# A minibinder on the surface of ribonuclease VapC

The surface covered by this binder lay on ribonuclease VapC from the TACK group, where a helix near the start of the chain met nearby strands and the C-terminal end. It combined hydrophobic side chains with charged ones. The starting design was a helical minibinder of 69 residues.

Target sequence: MSVSVKVILDTSVIIEYINRAGKLHKQASAIFKALNEGRLRAAVPSPVLAETFYVAVRIYSSMGLPDPVERAEKLVNWIDKHPQVDVLRNFDLDLEAGKMKLKYGVSLTDCYVLAASKIHKAKAVFRKREKEMESIEDVLRKELEVIFLEDYF

Starting binder sequence: MKTYKEILEKSIENLETFKDAEELKKEIKILKKAVKKAEKEEDTEELEKITKEMKHLLNTMILMYKLVQ

Backbone model:
Amino acid sequence: MSVSVKVILDTSVIIEYINRAGKLHKQASAIFKALNEGRLRAAVPSPVLAETFYVAVRIYSSMGLPDPVERAEKLVNWIDKHPQVDVLRNFDLDLEAGKMKLKYGVSLTDCYVLAASKIHKAKAVFRKREKEMESIEDVLRKELEVIFLEDYF
Amino acid sequence: MKTYKEILEKSIENLETFKDAEELKKEIKILKKAVKKAEKEEDTEELEKITKEMKHLLNTMILMYKLVQ
Repeated sequence: MSVSVKVILDTSVIIEYINRAGKLHKQASAIFKALNEGRLRAAVPSPVLAETFYVAVRIYSSMGLPDPVERAEKLVNWIDKHPQVDVLRNFDLDLEAGKMKLKYGVSLTDCYVLAASKIHKAKAVFRKREKEMESIEDVLRKELEVIFLEDYF
Repeated sequence: MKTYKEILEKSIENLETFKDAEELKKEIKILKKAVKKAEKEEDTEELEKITKEMKHLLNTMILMYKLVQ
């Protein structure tokens, strides 16, 4: 029986999951519910974990929660140890992310998500389009499957 | 613009095609009860809110169907 990675999660999806007030929280929550129930398998590039940590500190602080740094550390540890999430740490990914940076010019962490999507033939999942991604979306879709949660609101 | 009935019927049809349909059926059932109550009370604002919630539920179902492929 084969269980394959179907999605690559961007930082923005993880952040939308922890932000209950987020416009797209229901979509992000559905993804994590499927992961928790074993119905979906995801990968997360390790640079996304680093980004998730410091953005989560800001989000937890803005929500007025106690101990935002400890909460962010627990979040990233939980993702790293999640049985349905493969955290990707390898040279082929690093090289491909560099190639994505040269080709598309989006942020390096986005390039890691796109690279992982290509390597695993999995859907790259983002919360919404940023300006840089918008300008290259049509070209990007010729080689990759990209999902924006905002399209399902 | 679709009516709440059309959204409900389409949602039920789509639920039967998803592996996690049991939980989505629960949420649809809750919304169907809220629709009947709002109709009985002639609460137009509540009906509009429920219709929007059903649309978001349907769109979430479509997202999850795509992601698990």

Every structure and every effect on binding described here was computed, not measured. Each mutant was made from the best design so far, called the template, and compared with it. Mutations always refer to the binder.

## The charged rim

D20I was predicted to bind about as strongly as the template. In a binder loop, D20 had rested against target R39 and formed a salt bridge with it, whereas isoleucine made no lasting contact. The bridge was probably worth little, as is common for ion pairs that compete with water. The starting design remained the template.

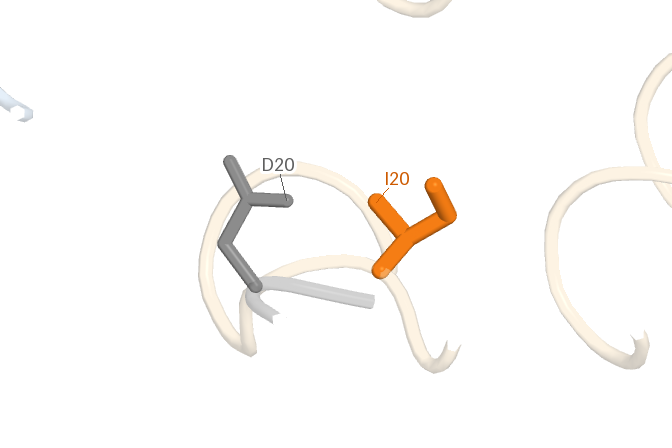
D20I is shown with the old binder laid onto the new pose, the old side chain gray and the new one orange; target residues, blue in close-ups, are too distant to appear here. Each close-up shows one of several predicted models, with close polar atoms joined by dashes; a bond that most other predictions lack is treated as absent in the text.

Our model estimated that E23R/I62M left binding essentially unchanged. On binder helix 2, E23 had paired with target K33 while lying near the like-charged E37. Arginine instead lay against target R39, another like charge, and binder D20 stopped packing there. On helix 3, methionine touched target Y152 as I62 had. Neither mutation was kept.

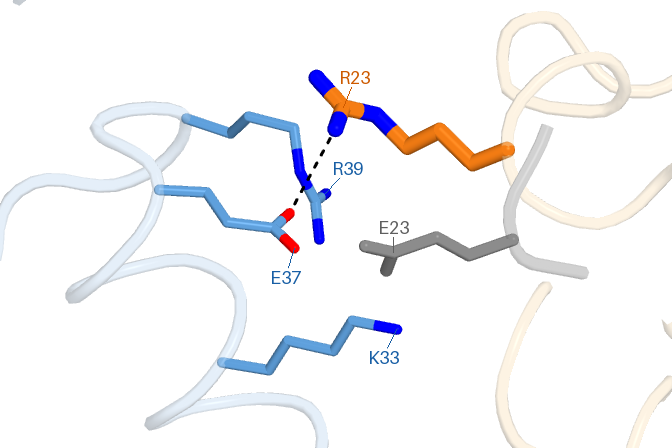
E23R is shown with target K33, E37 and R39.

## The hydrophobic face of helix 3

As a result of M64R, predicted affinity decreased. Binder M64 had nestled against A30 and I31 on the target helix. Arginine kept A30 but lost I31 and brought a positive charge near target K33 and R39. Binder D20 also parted from target R39, and binder L67 from target V7. Poorer hydrophobic packing and charge repulsion plausibly both contributed, and the mutation was dropped.

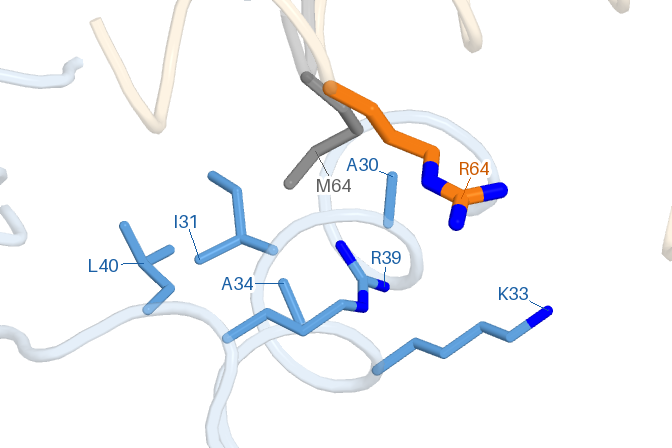
M64R is shown with target A30, I31, K33, A34, R39 and L40.

The binder bearing L63Y was predicted to stick to the target far worse than the template. L63 had fitted among target Q27, L149 and Y152. The tyrosine mutant could not be placed reliably, so its contacts were unknown, but a large, rigid ring may not have fitted the space that leucine filled.

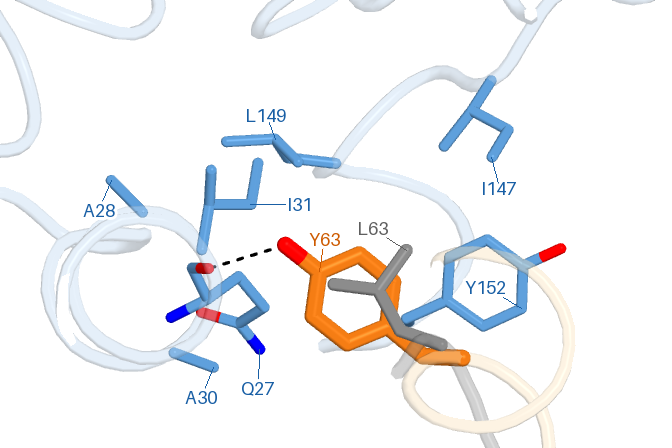
L63Y is shown with target residues including Q27, I31, L149 and Y152.

L63F, at the same spot, disfavored binding in the model, though less severely. Again no trustworthy pose emerged. Phenylalanine lacks tyrosine's hydroxyl, so that group alone could not explain both losses, and the site seemed to prefer leucine's size and shape. L63 stayed.

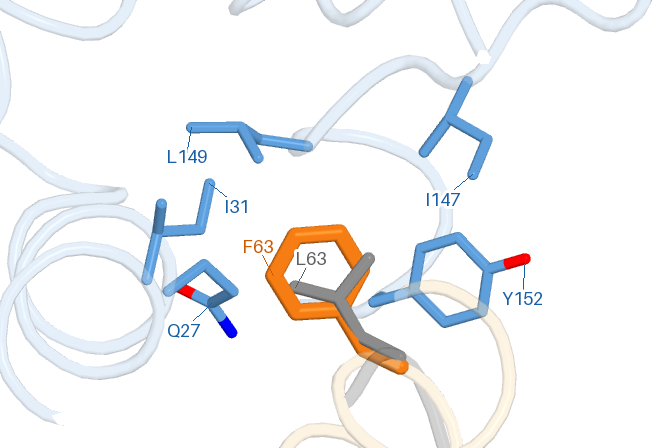
L63F is shown with target Q27, I31, I147, L149 and Y152.

## The flanks of helix 3 and the neighboring rim

K66R and the template were roughly equivalent in predicted binding. Binder K66 had made a backbone hydrogen bond with target K123 and had both touched and hydrogen-bonded to target Y152. Arginine preserved the hydrogen bonds, moved its packing to target I147 and formed a salt bridge with E145. It also approached target R141, while binder D20 lost its packing against R39. Gains and costs may have cancelled, and the template was unchanged.

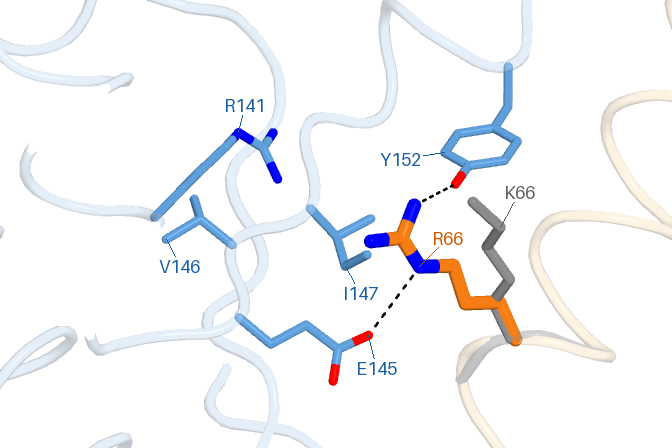
K66R is shown with target R141, E145, V146, I147 and Y152.

Our model estimated that H56R made little difference to binding. Arginine leaned on the target's terminal F153 as histidine had, although binder D20 again slipped from its packing on target R39. Both side chains have flat groups that can lie against a ring, which may explain the tie.

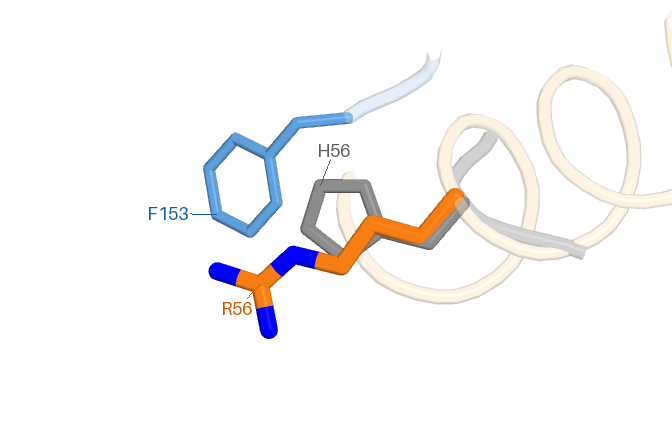
H56R is shown with target F153.

With M64I/K66R, predicted affinity held steady. Isoleucine maintained methionine's contacts with target A30 and I31, consistent with a preference for hydrophobic side chains there. Binder R66 again reached target E145, I147 and Y152 and sat near R141, but lacked the backbone bond to K123. Binder V68 gained packing against target L40, while binder D20 lost its own against R39. The pair was not adopted.

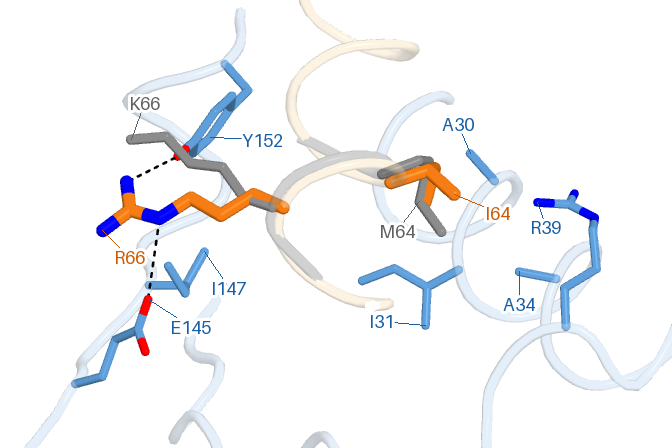
M64I/K66R is shown with target residues including A30, I31, E145, I147 and Y152.

The binder bearing E23A was expected to hold the target about as well as the template. Alanine gave up the salt bridge to target K33 but also escaped the like charge of target E37, so the glutamate had perhaps offered little net benefit. The backbone hydrogen bond from binder L67 to target K123 also disappeared without an evident penalty.

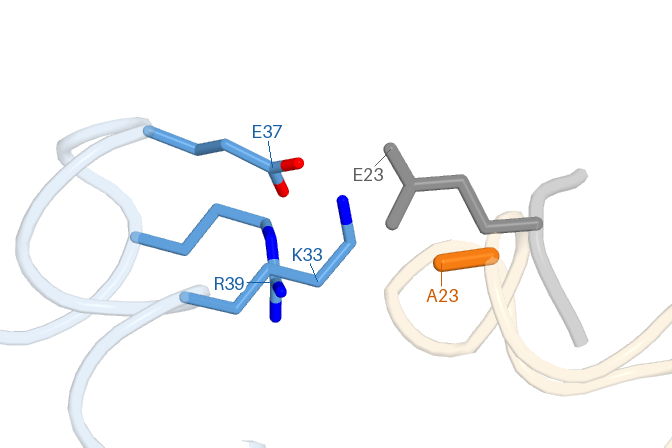
E23A is shown with target K33, E37 and R39.

I62R had a broadly neutral influence on computed binding. Arginine lay against target Y152 as isoleucine had, although binder D20 lost its packing on target R39 and binder L67 its bond to target K123. Unlike position 64, position 62 accepted a charge, possibly because the tip of the side chain could remain in water.

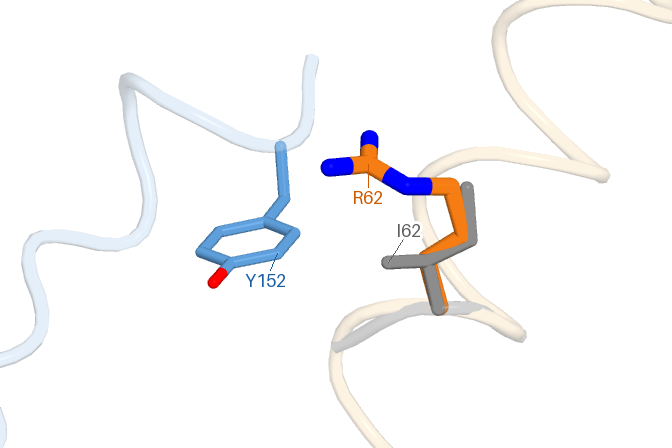
I62R is shown with target Y152.

Against the template, E23M/I62V came out about even in predicted strength. Methionine only grazed target K33 and R39, and the smaller valine still reached target Y152. Binder positions 20 and 23 both lost their salt bridges, a further sign that these rim pairings contributed little.

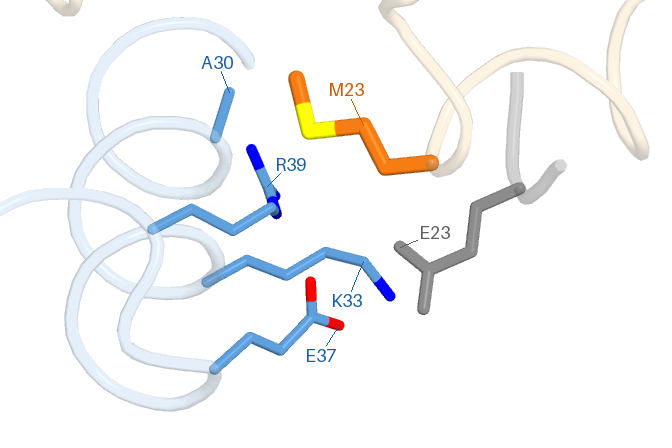
E23M is shown with target A30, K33, E37 and R39.

Our model estimated that H56R/M64I did not appreciably change binding. Binder I64 again covered target A30 and I31, but this time R56 made no persistent contact with the target. Simply touching target F153 from position 56 therefore appeared dispensable.

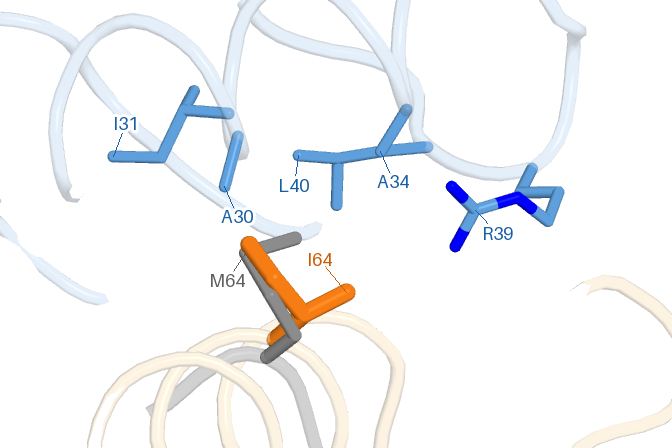
M64I is shown with target A30, I31, A34, R39 and L40.

After V68I, modelled affinity stayed about the same. Near the end of binder helix 3, both valine and isoleucine merely brushed target K6, R39 and L40, so the extra carbon apparently found nothing to fill. Elsewhere, binder T60 gained a hydrogen bond to target Q27, and binder L67 lost its bond to target K123.

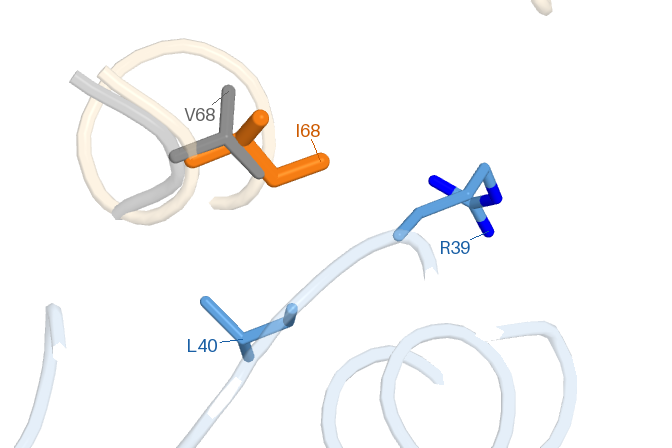
V68I is shown with target R39 and L40.

## Helices 2 and 3 beside the target helix

The binder bearing E27D/L58Y was predicted to stick about as well as the template. Neither position 27 on helix 2 nor position 58 on helix 3 engaged the target steadily, before or after, which probably explained the tie. Binder T60 again gained its bond to target Q27 as binder L67 lost its bond to K123. The template was still the starting design.

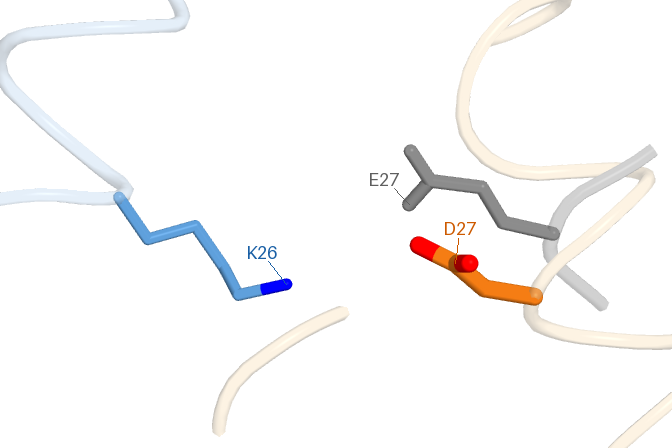
E27D is shown with target K26.

H56N/K66R favored binding in the model and became the new template. Asparagine kept histidine's contact with target F153 and added a hydrogen bond to target Q27, a natural partner because amides can both donate and accept such bonds. Binder R66 made the same contacts as in the single mutant, including the salt bridge to target E145 and packing on I147. Since K66R alone had been neutral, H56N likely mattered, but it was never tested alone and may have needed the arginine.

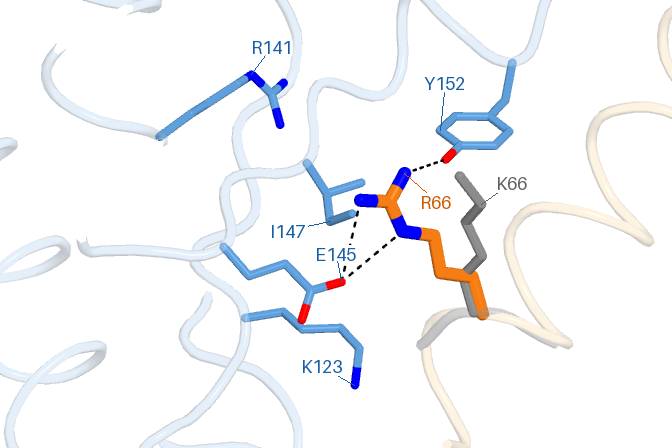
K66R is shown with target K123, R141, E145, I147 and Y152.

Compared with this template, L24F was far stronger in predicted binding, and it was carried forward. On binder helix 2, leucine had made no steady contact with the target, whereas phenylalanine reached target A30. Alanine's small side chain leaves room for a ring to lie against a helix. The neighbors rearranged too: binder E27 formed a salt bridge with target K33, while binder E23 traded its own bridge for a backbone hydrogen bond with K33 and settled against target R39. The gain plausibly reflected both the ring's packing and a better-seated helix 2.

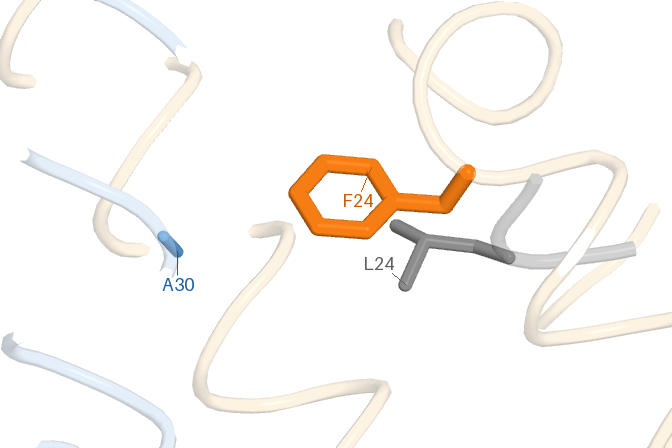
L24F is shown with target A30.

## The leucines of helix 3

Our model estimated that L67A greatly diminished binding relative to the template, which now included F24. Binder L67 had spanned target V7, I31 and I147, where the strands met the helix. Alanine lost all of this packing and made only a backbone hydrogen bond to target K123. Binder L63 picked up target I31, and binder M64 picked up K33 and A34, but helix 2 lost its new bonds to K33 and binder N59 its packing on target F153. The short side chain probably left a hydrophobic gap that its neighbors could not fill, and L67 was retained.

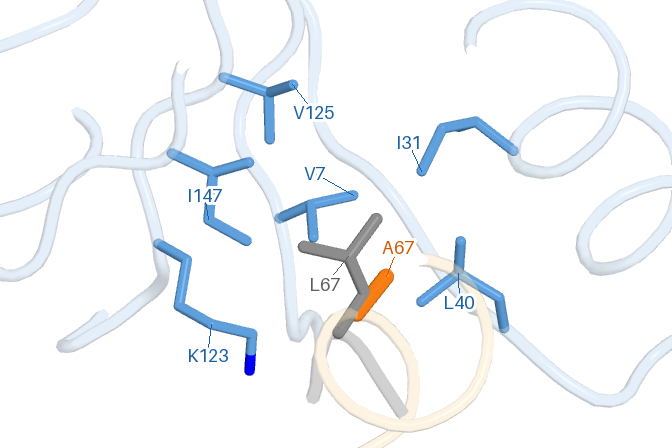
L67A is shown with target V7, I31, L40, K123, V125 and I147.

As a result of L63R, predicted affinity fell sharply, and the template stood. Leucine had packed against target Q27, L149 and Y152, but the arginine mutant gave no dependable pose for comparison. Together with the aromatic replacements, this suggested a snug site that resisted larger side chains, with burial of a charge a possible added cost.

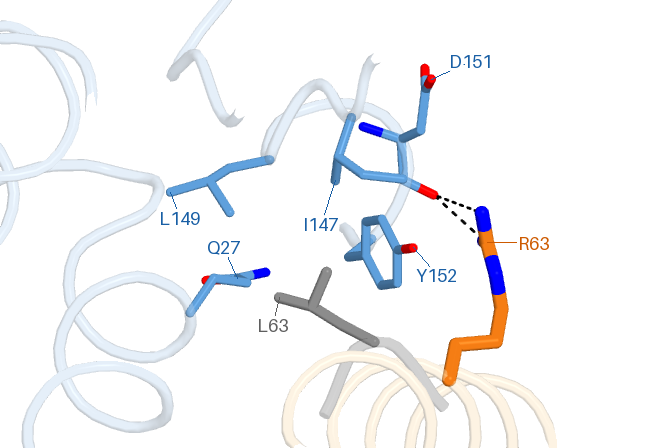
L63R is shown with target Q27, I147, L149, D151 and Y152.

## The interface as a whole

The best design was L24F/H56N/K66R. It was predicted to bind far better than the starting design, and its interface was modelled with confidence.

Final binder sequence: MKTYKEILEKSIENLETFKDAEEFKKEIKILKKAVKKAEKEEDTEELEKITKEMKNLLNTMILMYRLVQ

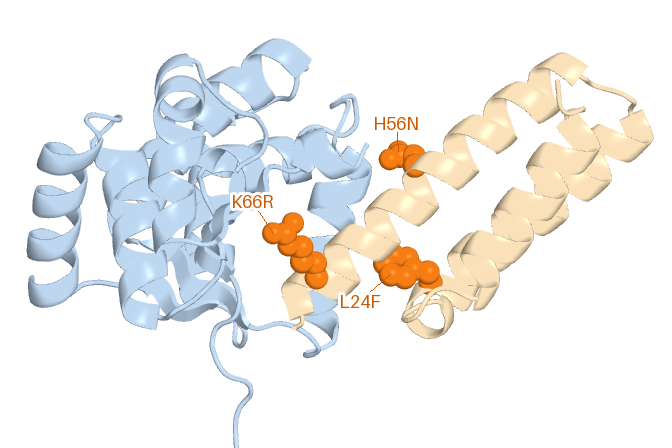
The whole final complex is shown with the target pale blue, the binder pale orange and the side chains of L24F/H56N/K66R as orange spheres.

The predictions favored a binder anchored by the hydrophobic face of helix 3. They preferred leucine at 63 against target Q27, L149 and Y152, leucine at 67 across target V7, I31 and I147, and methionine or isoleucine at 64 over target A30 and I31. Phenylalanine at binder position 24 extended this patch to helix 2. Around it, the model favored binder N56 and R66 together, reaching target Q27 and E145 respectively.

Binder positions 20, 23, 62 and 68 tolerated the replacements tried on the starting design, and the original rim salt bridges seemed optional. What the predictions argued against was an aromatic ring or arginine at 63, a positive charge at 64 beside target K33 and R39, and a side chain at 67 too short to reach the target's hydrophobic surface.